Nanobody swaps against a bacterial HNH domain-containing protein

The target was a bacterial HNH domain-containing protein: MKNNYGLPKTELQKIFERDKVCVYCKKKMLGHISDNPRSDWYTIEHLNYLPPWNNPSTVTICCWGCNSSRGNKKIRDWFKTPYCLDKNINEKTVSKFVYRYISDVEDRK

The starting nanobody was: QVQLQESGGGLVQAGGSLRLTCALSERIADFTDMGWFRQPPGKEREFVASLLLFRGSTHYTDSVKGRFTISRDNAENTLYLQMNSLKTEDTAVYYCAAIDIESSGSNPGYIYWGQGTQVTVSS

A model of the two together, with the target as the first chain:
């Protein structure tokens, strides 16, 4: 069952080429074809957790573990959770794309 | 409309080598994950090897590490499995598998399967 949230292939290709490691924990992500631990699988992450789901400016790739832990939390609120504290996930350690999103969007709310 | 077609199977003596080929009907860039599975006689299909395309990273089941190599040719839209030092336990139908980038929001993504190619390793 396909789920691309309505993103064009060319935009998805750019996003995968940009986000080769988890945008949050920066660890290597694993694929879905294998016996790999599911928590290490790559998944699509919507930074704003709001429709429209097809906005490339809010779409990243992170590991399933980070995606599940964050859920629908605002990113700075999620940084305060034990999950992020234990993994050293904060505004200084996340990808540049996430840092810009926090600065340009979340901080201005 | 994604189609995968395997070839290169056959009968080989133990200790020998075979190279399996998987031809894709779409560009390799349109996929995120590719891999090989096998189904031994009377057993369930099992994972063999995978390639995560956007990192180029590979993963192998323990019983084939050091003997099998997964690789690709982007220009030919082709995935390979080089199988060396074959053992009778490697006898199986081998399947190519791929996850199309349009299903990348699913966990797991949707897996397209080839029809399979028989590999028989005789002692």
């Amino acid at each position: 069952m396909k789920n691309n949230y309505g993103l064009p292939k060319t935009e998805l290709q750019k996003i995968f080429e940009r986000d080769k490691v988890c945008v949050y924990c920066k660890k290597k992500m694993l694929g879905h074809i294998s016996d790999n631990p599911r928590s290490d699988w790559y998944t699509i992450e919507h930074l704003n957790y709001l429709p429209p789901w097809n906005n490339p400016s809010t779409v990243t790739i992170c590991c399933w573990g980070c995606n599940s832990s964050r859920g629908n939390k605002k990113i700075r609120d999620w940084f305060k959770t034990p999950y992020c504290l234990d993994k050293n996930i904060n505004e200084k350690t996340v990808s540049k794309f996430v840092y810009r999103y926090i600065s340009d969007v979340e901080d201005r709310k | 409309q994604v189609q995968l077609q395997e070839s290169g199977g056959g009968l080989v003596q133990a200790g020998g080598s075979l190279r399996l080929t998987c031809a894709l009907s779409e560009r390799i860039a349109d996929f995120t994950d590719m891999g090989w599975f096998r189904q031994p006689p009377g057993k369930e299909r099992e994972f063999v090897a995978s390639l995560l395309l956007f990192r180029g990273s590979t993963h192998y089941t323990d019983s084939v590490k050091g003997r099998f190599t997964i690789s690709r040719d982007n220009a030919e839209n082709t995935l390979y499995l080089q199988m060396n030092s074959l053992k009778t336990e490697d006898t199986a139908v081998y399947y190519c598998a791929a996850i199309d980038i349009e299903s990348s929001g699913s966990n797991p993504g949707y897996i397209y399967w080839g029809q399979g190619t028989q590999v028989t390793v005789s002692s």

All structures and binding outcomes here came from prediction, not laboratory tests. Numbering runs sequentially along each chain, without an antibody scheme.

The starting design sat across a helix, a strand and nearby loops of the target. In CDR1, Asp30 formed a salt bridge with the target's helical Lys9 and a hydrogen bond with Gln13, while Asp33 bonded to loop residue His32 and strand residue Tyr42. Phe54 of CDR2 and Ile101 of CDR3 lay against the helix around Phe16. CDR3 also reached the target's N-terminus, and the framework covered the target's Ile33. Each mutant was built on the incumbent, the best design so far, and compared with it.

Predicted binding after E26D and E102Y deteriorated sharply. CDR1's Glu26 had paired with the target's Lys9, a salt bridge the shorter aspartate did not make. In CDR3, tyrosine gave up Glu102's salt bridge to target Lys2 and settled against Tyr5, Tyr42 and Ile44. The binder moved, and its Asp30 lost its polar links to the helix.

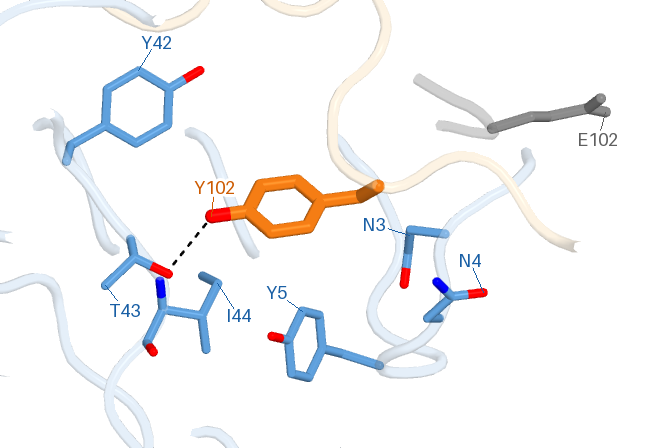
E102Y near target Asn3, Tyr5, Tyr42 and Ile44, with the old binder overlaid on the new pose (old side chain gray, new orange, target blue). Throughout, dashed lines are the polar contacts of just the one model drawn; the text follows the consensus of the predictions, so the two can differ.

With D30T and S106A, the predicted result was a large loss of binding. Threonine only grazed the target's Lys9, without aspartate's salt bridge or its bond to Gln13, and the binder shifted. CDR3's Ser106 had made only faint contacts and alanine kept none, so the lost charge seemed the likelier cause.

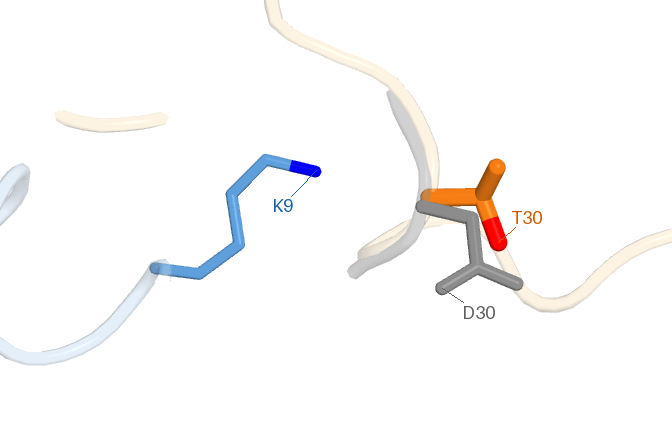
D30T beside target Lys9, with the old binder overlaid.

D30N and N107Y were predicted to leave a much poorer binder. Asparagine kept Asp30's shape without its charge and merely brushed the target's Lys9 and Gln13. CDR3's Asn107 had bonded to target His32, Thr43 and Arg38, whereas tyrosine, perhaps too bulky for that spot, made only glancing contacts.

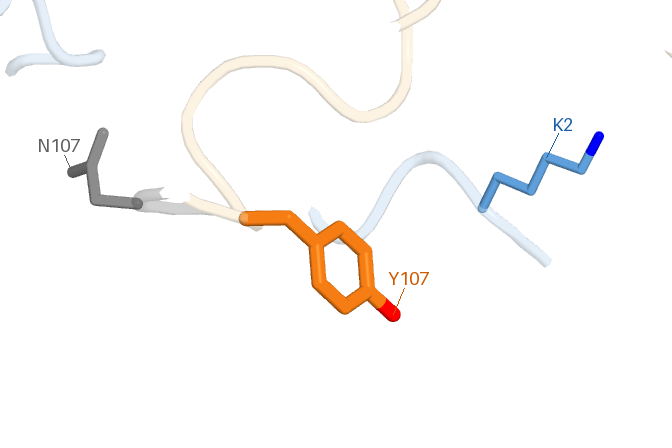
N107Y near target Lys2, with the old binder overlaid.

Grafting R27I and S50R onto the incumbent greatly loosened its modelled grip. No reliable pose emerged. CDR1's Arg27 had had no lasting contact, but CDR2's Ser50 had bonded to the backbone of target Ile33, where a long, charged arginine may not have fitted.

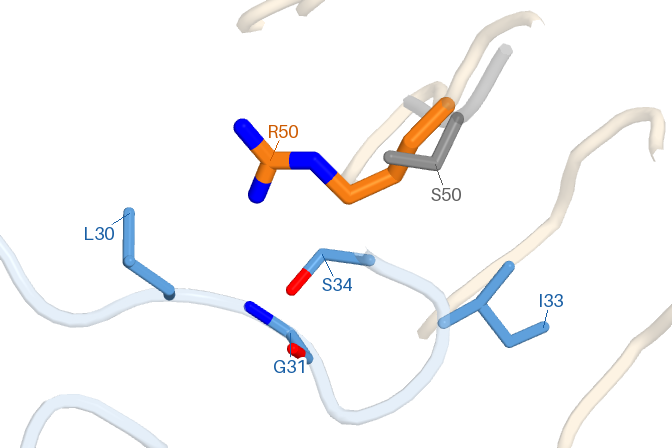
S50R near target Leu30, Gly31, Ile33 and Ser34.

When A97G and N107V were introduced into CDR3, predicted binding was greatly weakened. Glycine lost Ala97's slight contact with target Ile33. Valine made none of Asn107's hydrogen bonds, and its branched side chain may have suited the loop poorly. The binder's Asp33 also lost its bond to the target's His32 backbone.

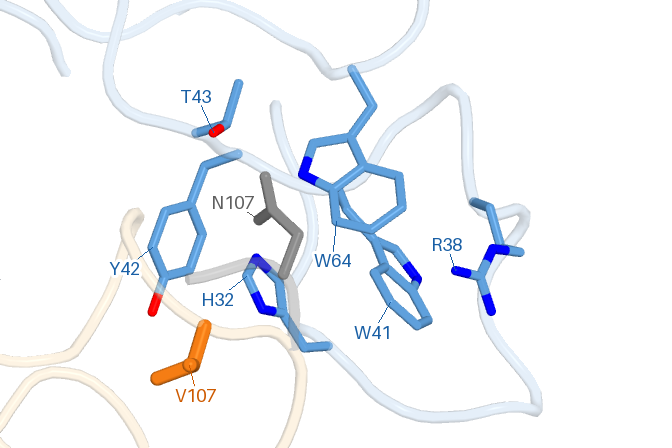
N107V near target His32, Arg38, Thr43 and Trp64.

The mutant with D30K and D100S was predicted to bind far more loosely. Lysine put a positive charge by the target's Lys9, plausibly turning attraction into repulsion, and the binder repositioned. In CDR3, serine dropped Asp100's marginal contact with target Lys2.

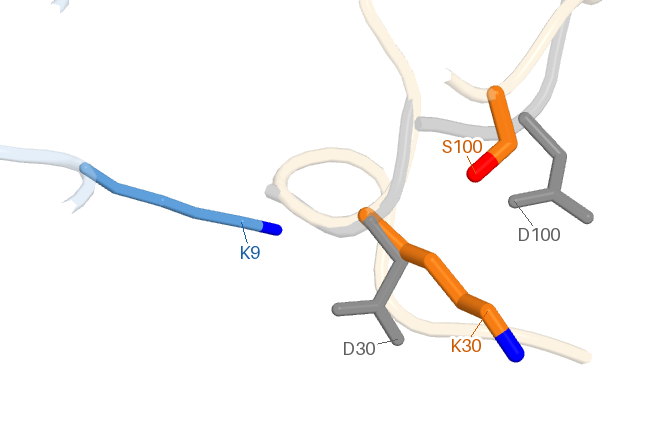
D30K and D100S with target Lys9, the old binder overlaid.

Computed binding after L52E and A98I fell steeply. CDR2's Leu52 had rested on the target's Leu30, Gly31 and Tyr42. Glutamate gained a bond to the Gly31 backbone but left Tyr42, and a charge was probably costly on this largely nonpolar patch. CDR3 position 98 only skimmed target Ile33, before and after.

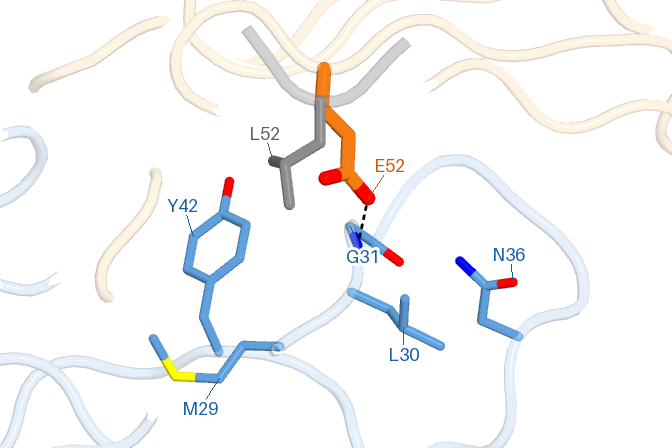
L52E near target Leu30, Gly31 and Tyr42.

Taking on G109P and Y110W in CDR3 brought a predicted loss of binding. Gly109's backbone had bonded to target His32; proline, which has no amide hydrogen and stiffens the chain, only leaned on it. Tryptophan lost Tyr110's contact with target Met1.

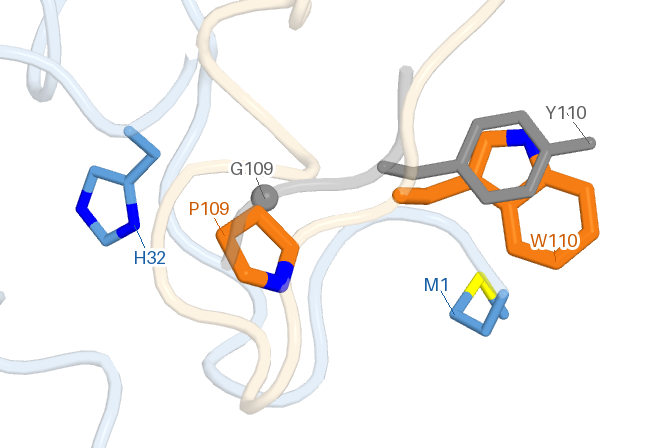
G109P and Y110W near target Met1 and His32.

Against the incumbent, D33A and R55L were predicted to give a far poorer binder. The model found no dependable placement. Alanine could not make Asp33's side-chain hydrogen bonding in the target's His32 and Tyr42 region, nor could leucine replace the bond from CDR2's Arg55 to the target's Lys20 backbone. Either loss could have mattered.

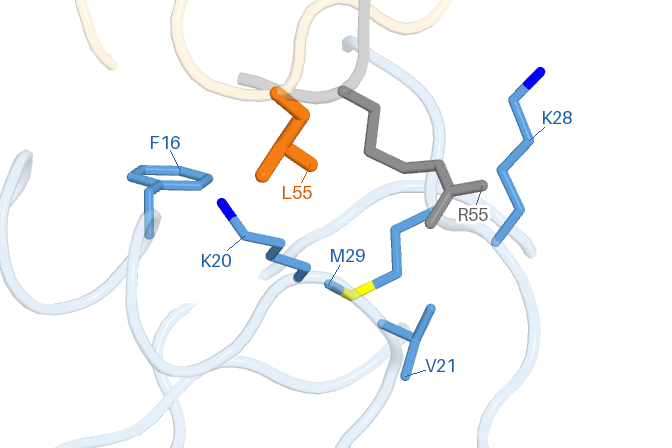
R55L near target Phe16, Lys20, Lys28 and Met29.

Adding D33E and N107G improved the modelled grip on the target. The longer glutamate kept the bonds to target Tyr42 and the His32 backbone and added one to the His32 side chain. Glycine surrendered Asn107's hydrogen bonds, so these were evidently dispensable here; its flexibility may have helped where tyrosine and valine offered none. Neither swap was tested alone. This mutant became the incumbent.

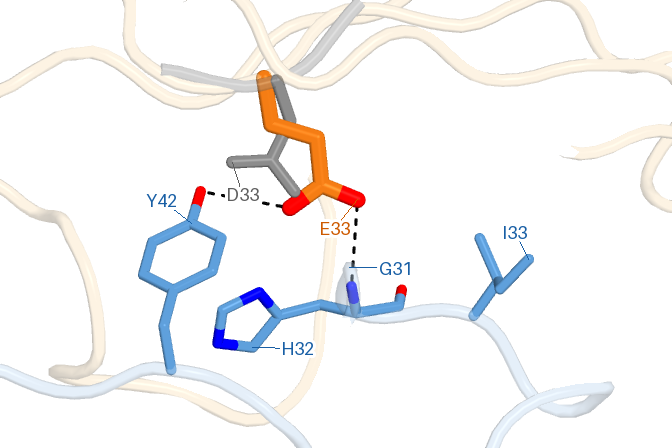
D33E near target Gly31, His32, Ile33 and Tyr42.

When E102Q and G109D went into CDR3 of the new incumbent, predicted binding was much weaker. Glu102 had lain against the target's Lys9, while neutral glutamine turned to Tyr5, Leu12 and the Leu7 backbone. Aspartate lost Gly109's light touch on target His32, and the binder's Asp30 let go of Gln13.

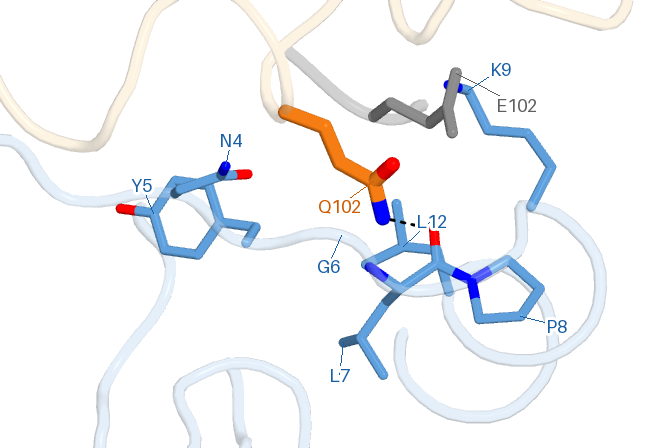
E102Q near target Tyr5, Leu7, Lys9 and Leu12.

With I99M and S104Y, both in CDR3, the binder was predicted to hold far more loosely. Methionine kept Ile99's contact with target His32 and added Tyr42. Ser104 had nestled against target Phe16 and Tyr42, but tyrosine, possibly too large, went to Tyr5 instead. The binder slid, breaking Asp30's salt bridge.

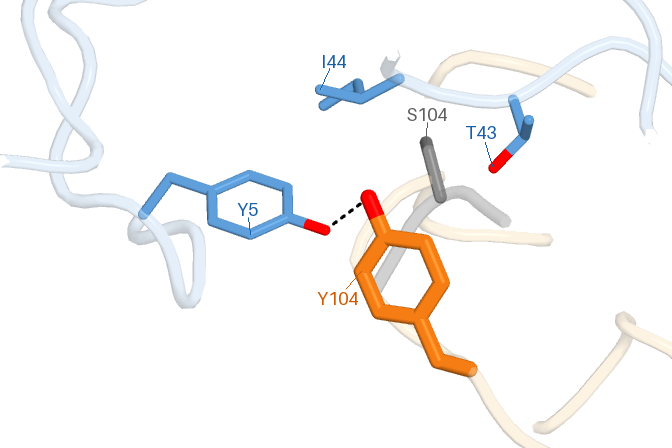
S104Y near target Tyr5, Thr43 and Ile44, with the old binder overlaid.

Predicted binding after F54E and E102Q deteriorated markedly. Phe54 had lain on the target's aromatic Phe16 and Tyr42, and glutamate, presumably a poor partner for those rings, kept only Phe16. Gln102 again left target Lys9 for Leu7 and Leu12, and the binder changed position.

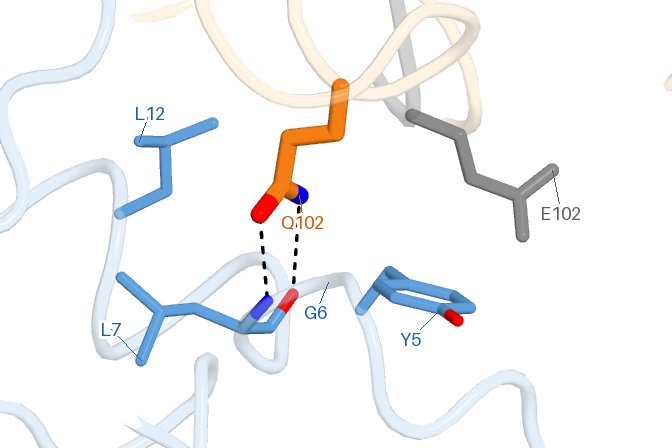
E102Q near target Tyr5, Gly6, Leu7 and Leu12, with the old binder overlaid.

With R55Y and P108I, the predicted result was an improvement in binding. Arg55 had bonded to the target's backbone at Lys20 and Met29. Tyrosine lay against Phe16, Lys20 and Met29 and bonded to the Asp19 backbone. It probably suited this lysine-flanked site by burying surface without a positive charge while, unlike leucine, still donating a hydrogen bond. In CDR3, Pro108 had grazed target Trp41 and Trp64 and isoleucine made no lasting contact, leaving its share unclear. This mutant became the incumbent.

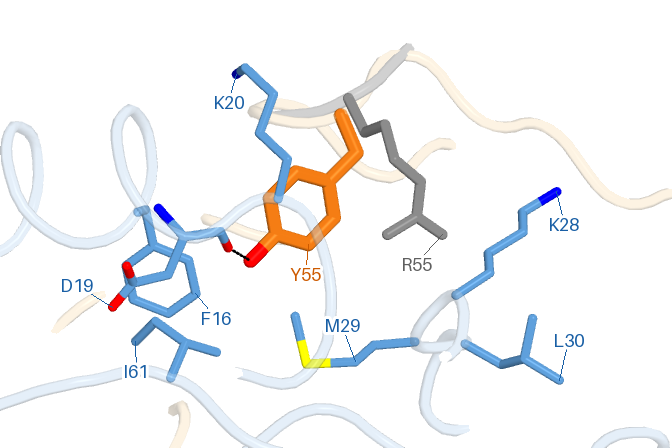
R55Y near target Phe16, Asp19, Lys20 and Met29.

Against that incumbent, D30V and H59Y were predicted to make a poorer binder. Valine still touched the target's Lys9 but lacked Asp30's polar links. In CDR2, tyrosine traded His59's bond to target Asp35 for one to the Gly31 backbone, which apparently did not compensate.

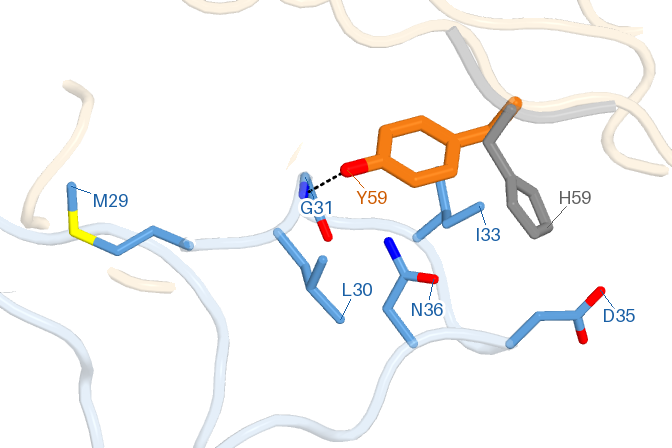
H59Y near target Gly31, Ile33, Asp35 and Asn36.

Grafting on D30G and I99A loosened the predicted grip. Both swaps trimmed away contacts, Asp30's with target Lys9 and Gln13 and Ile99's with His32. The binder's Arg72 also came close to Lys9, a likely repulsion.

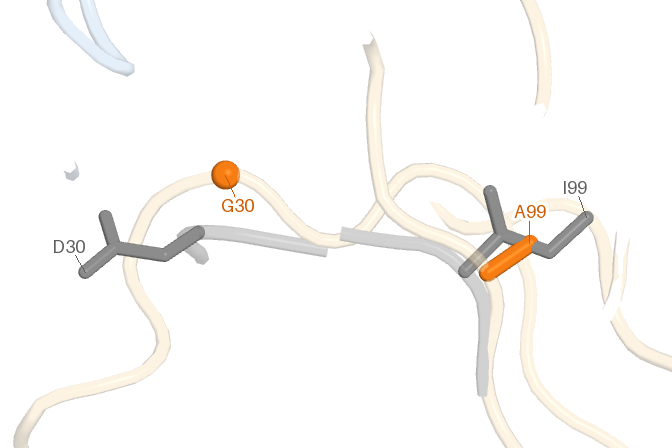
D30G and I99A, with the old binder overlaid and no target residue near enough to draw.

The best design overall carried D33E, R55Y, N107G and P108I. It was predicted to bind far better than the start, with a confidently modelled interface.

Its sequence was: QVQLQESGGGLVQAGGSLRLTCALSERIADFTEMGWFRQPPGKEREFVASLLLFYGSTHYTDSVKGRFTISRDNAENTLYLQMNSLKTEDTAVYYCAAIDIESSGSGIGYIYWGQGTQVTVSS

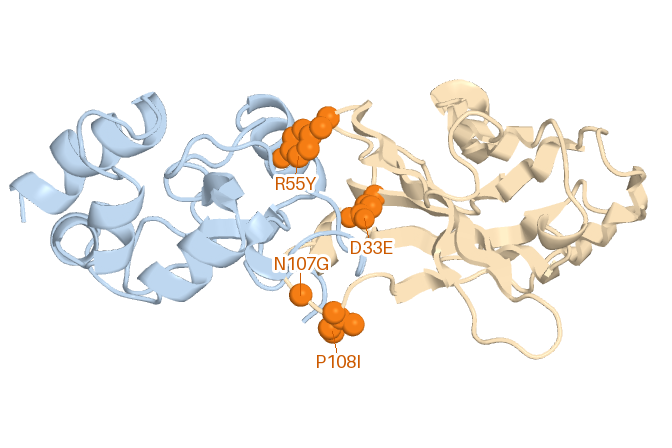
The final complex, target pale blue and binder pale orange, with side chains that differ from the start as orange spheres.

Since swaps came in pairs, preferences at single positions remained inferences. The predictions favored acidic residues at binder positions 30 and 102, beside the target's Lys9; every mutant that replaced either did worse. They favored glutamate at 33, bonding to target His32 and Tyr42, and histidine at 59, bonding to Asp35. Hydrophobic Leu52, Phe54 and Ile101 covered the target's Leu30, Tyr42 and the helix around Phe16, with Ile99 on His32, while position 55 did best with a ring that could also donate a hydrogen bond.

The predictions also favored small residues at binder positions 50 and 104 and glycine at 107 and 109. The changes to avoid were removing or reversing the negative charge near the target's Lys9, placing acids at binder positions 52 or 54, and crowding or stiffening the CDR3 loop at those small residues.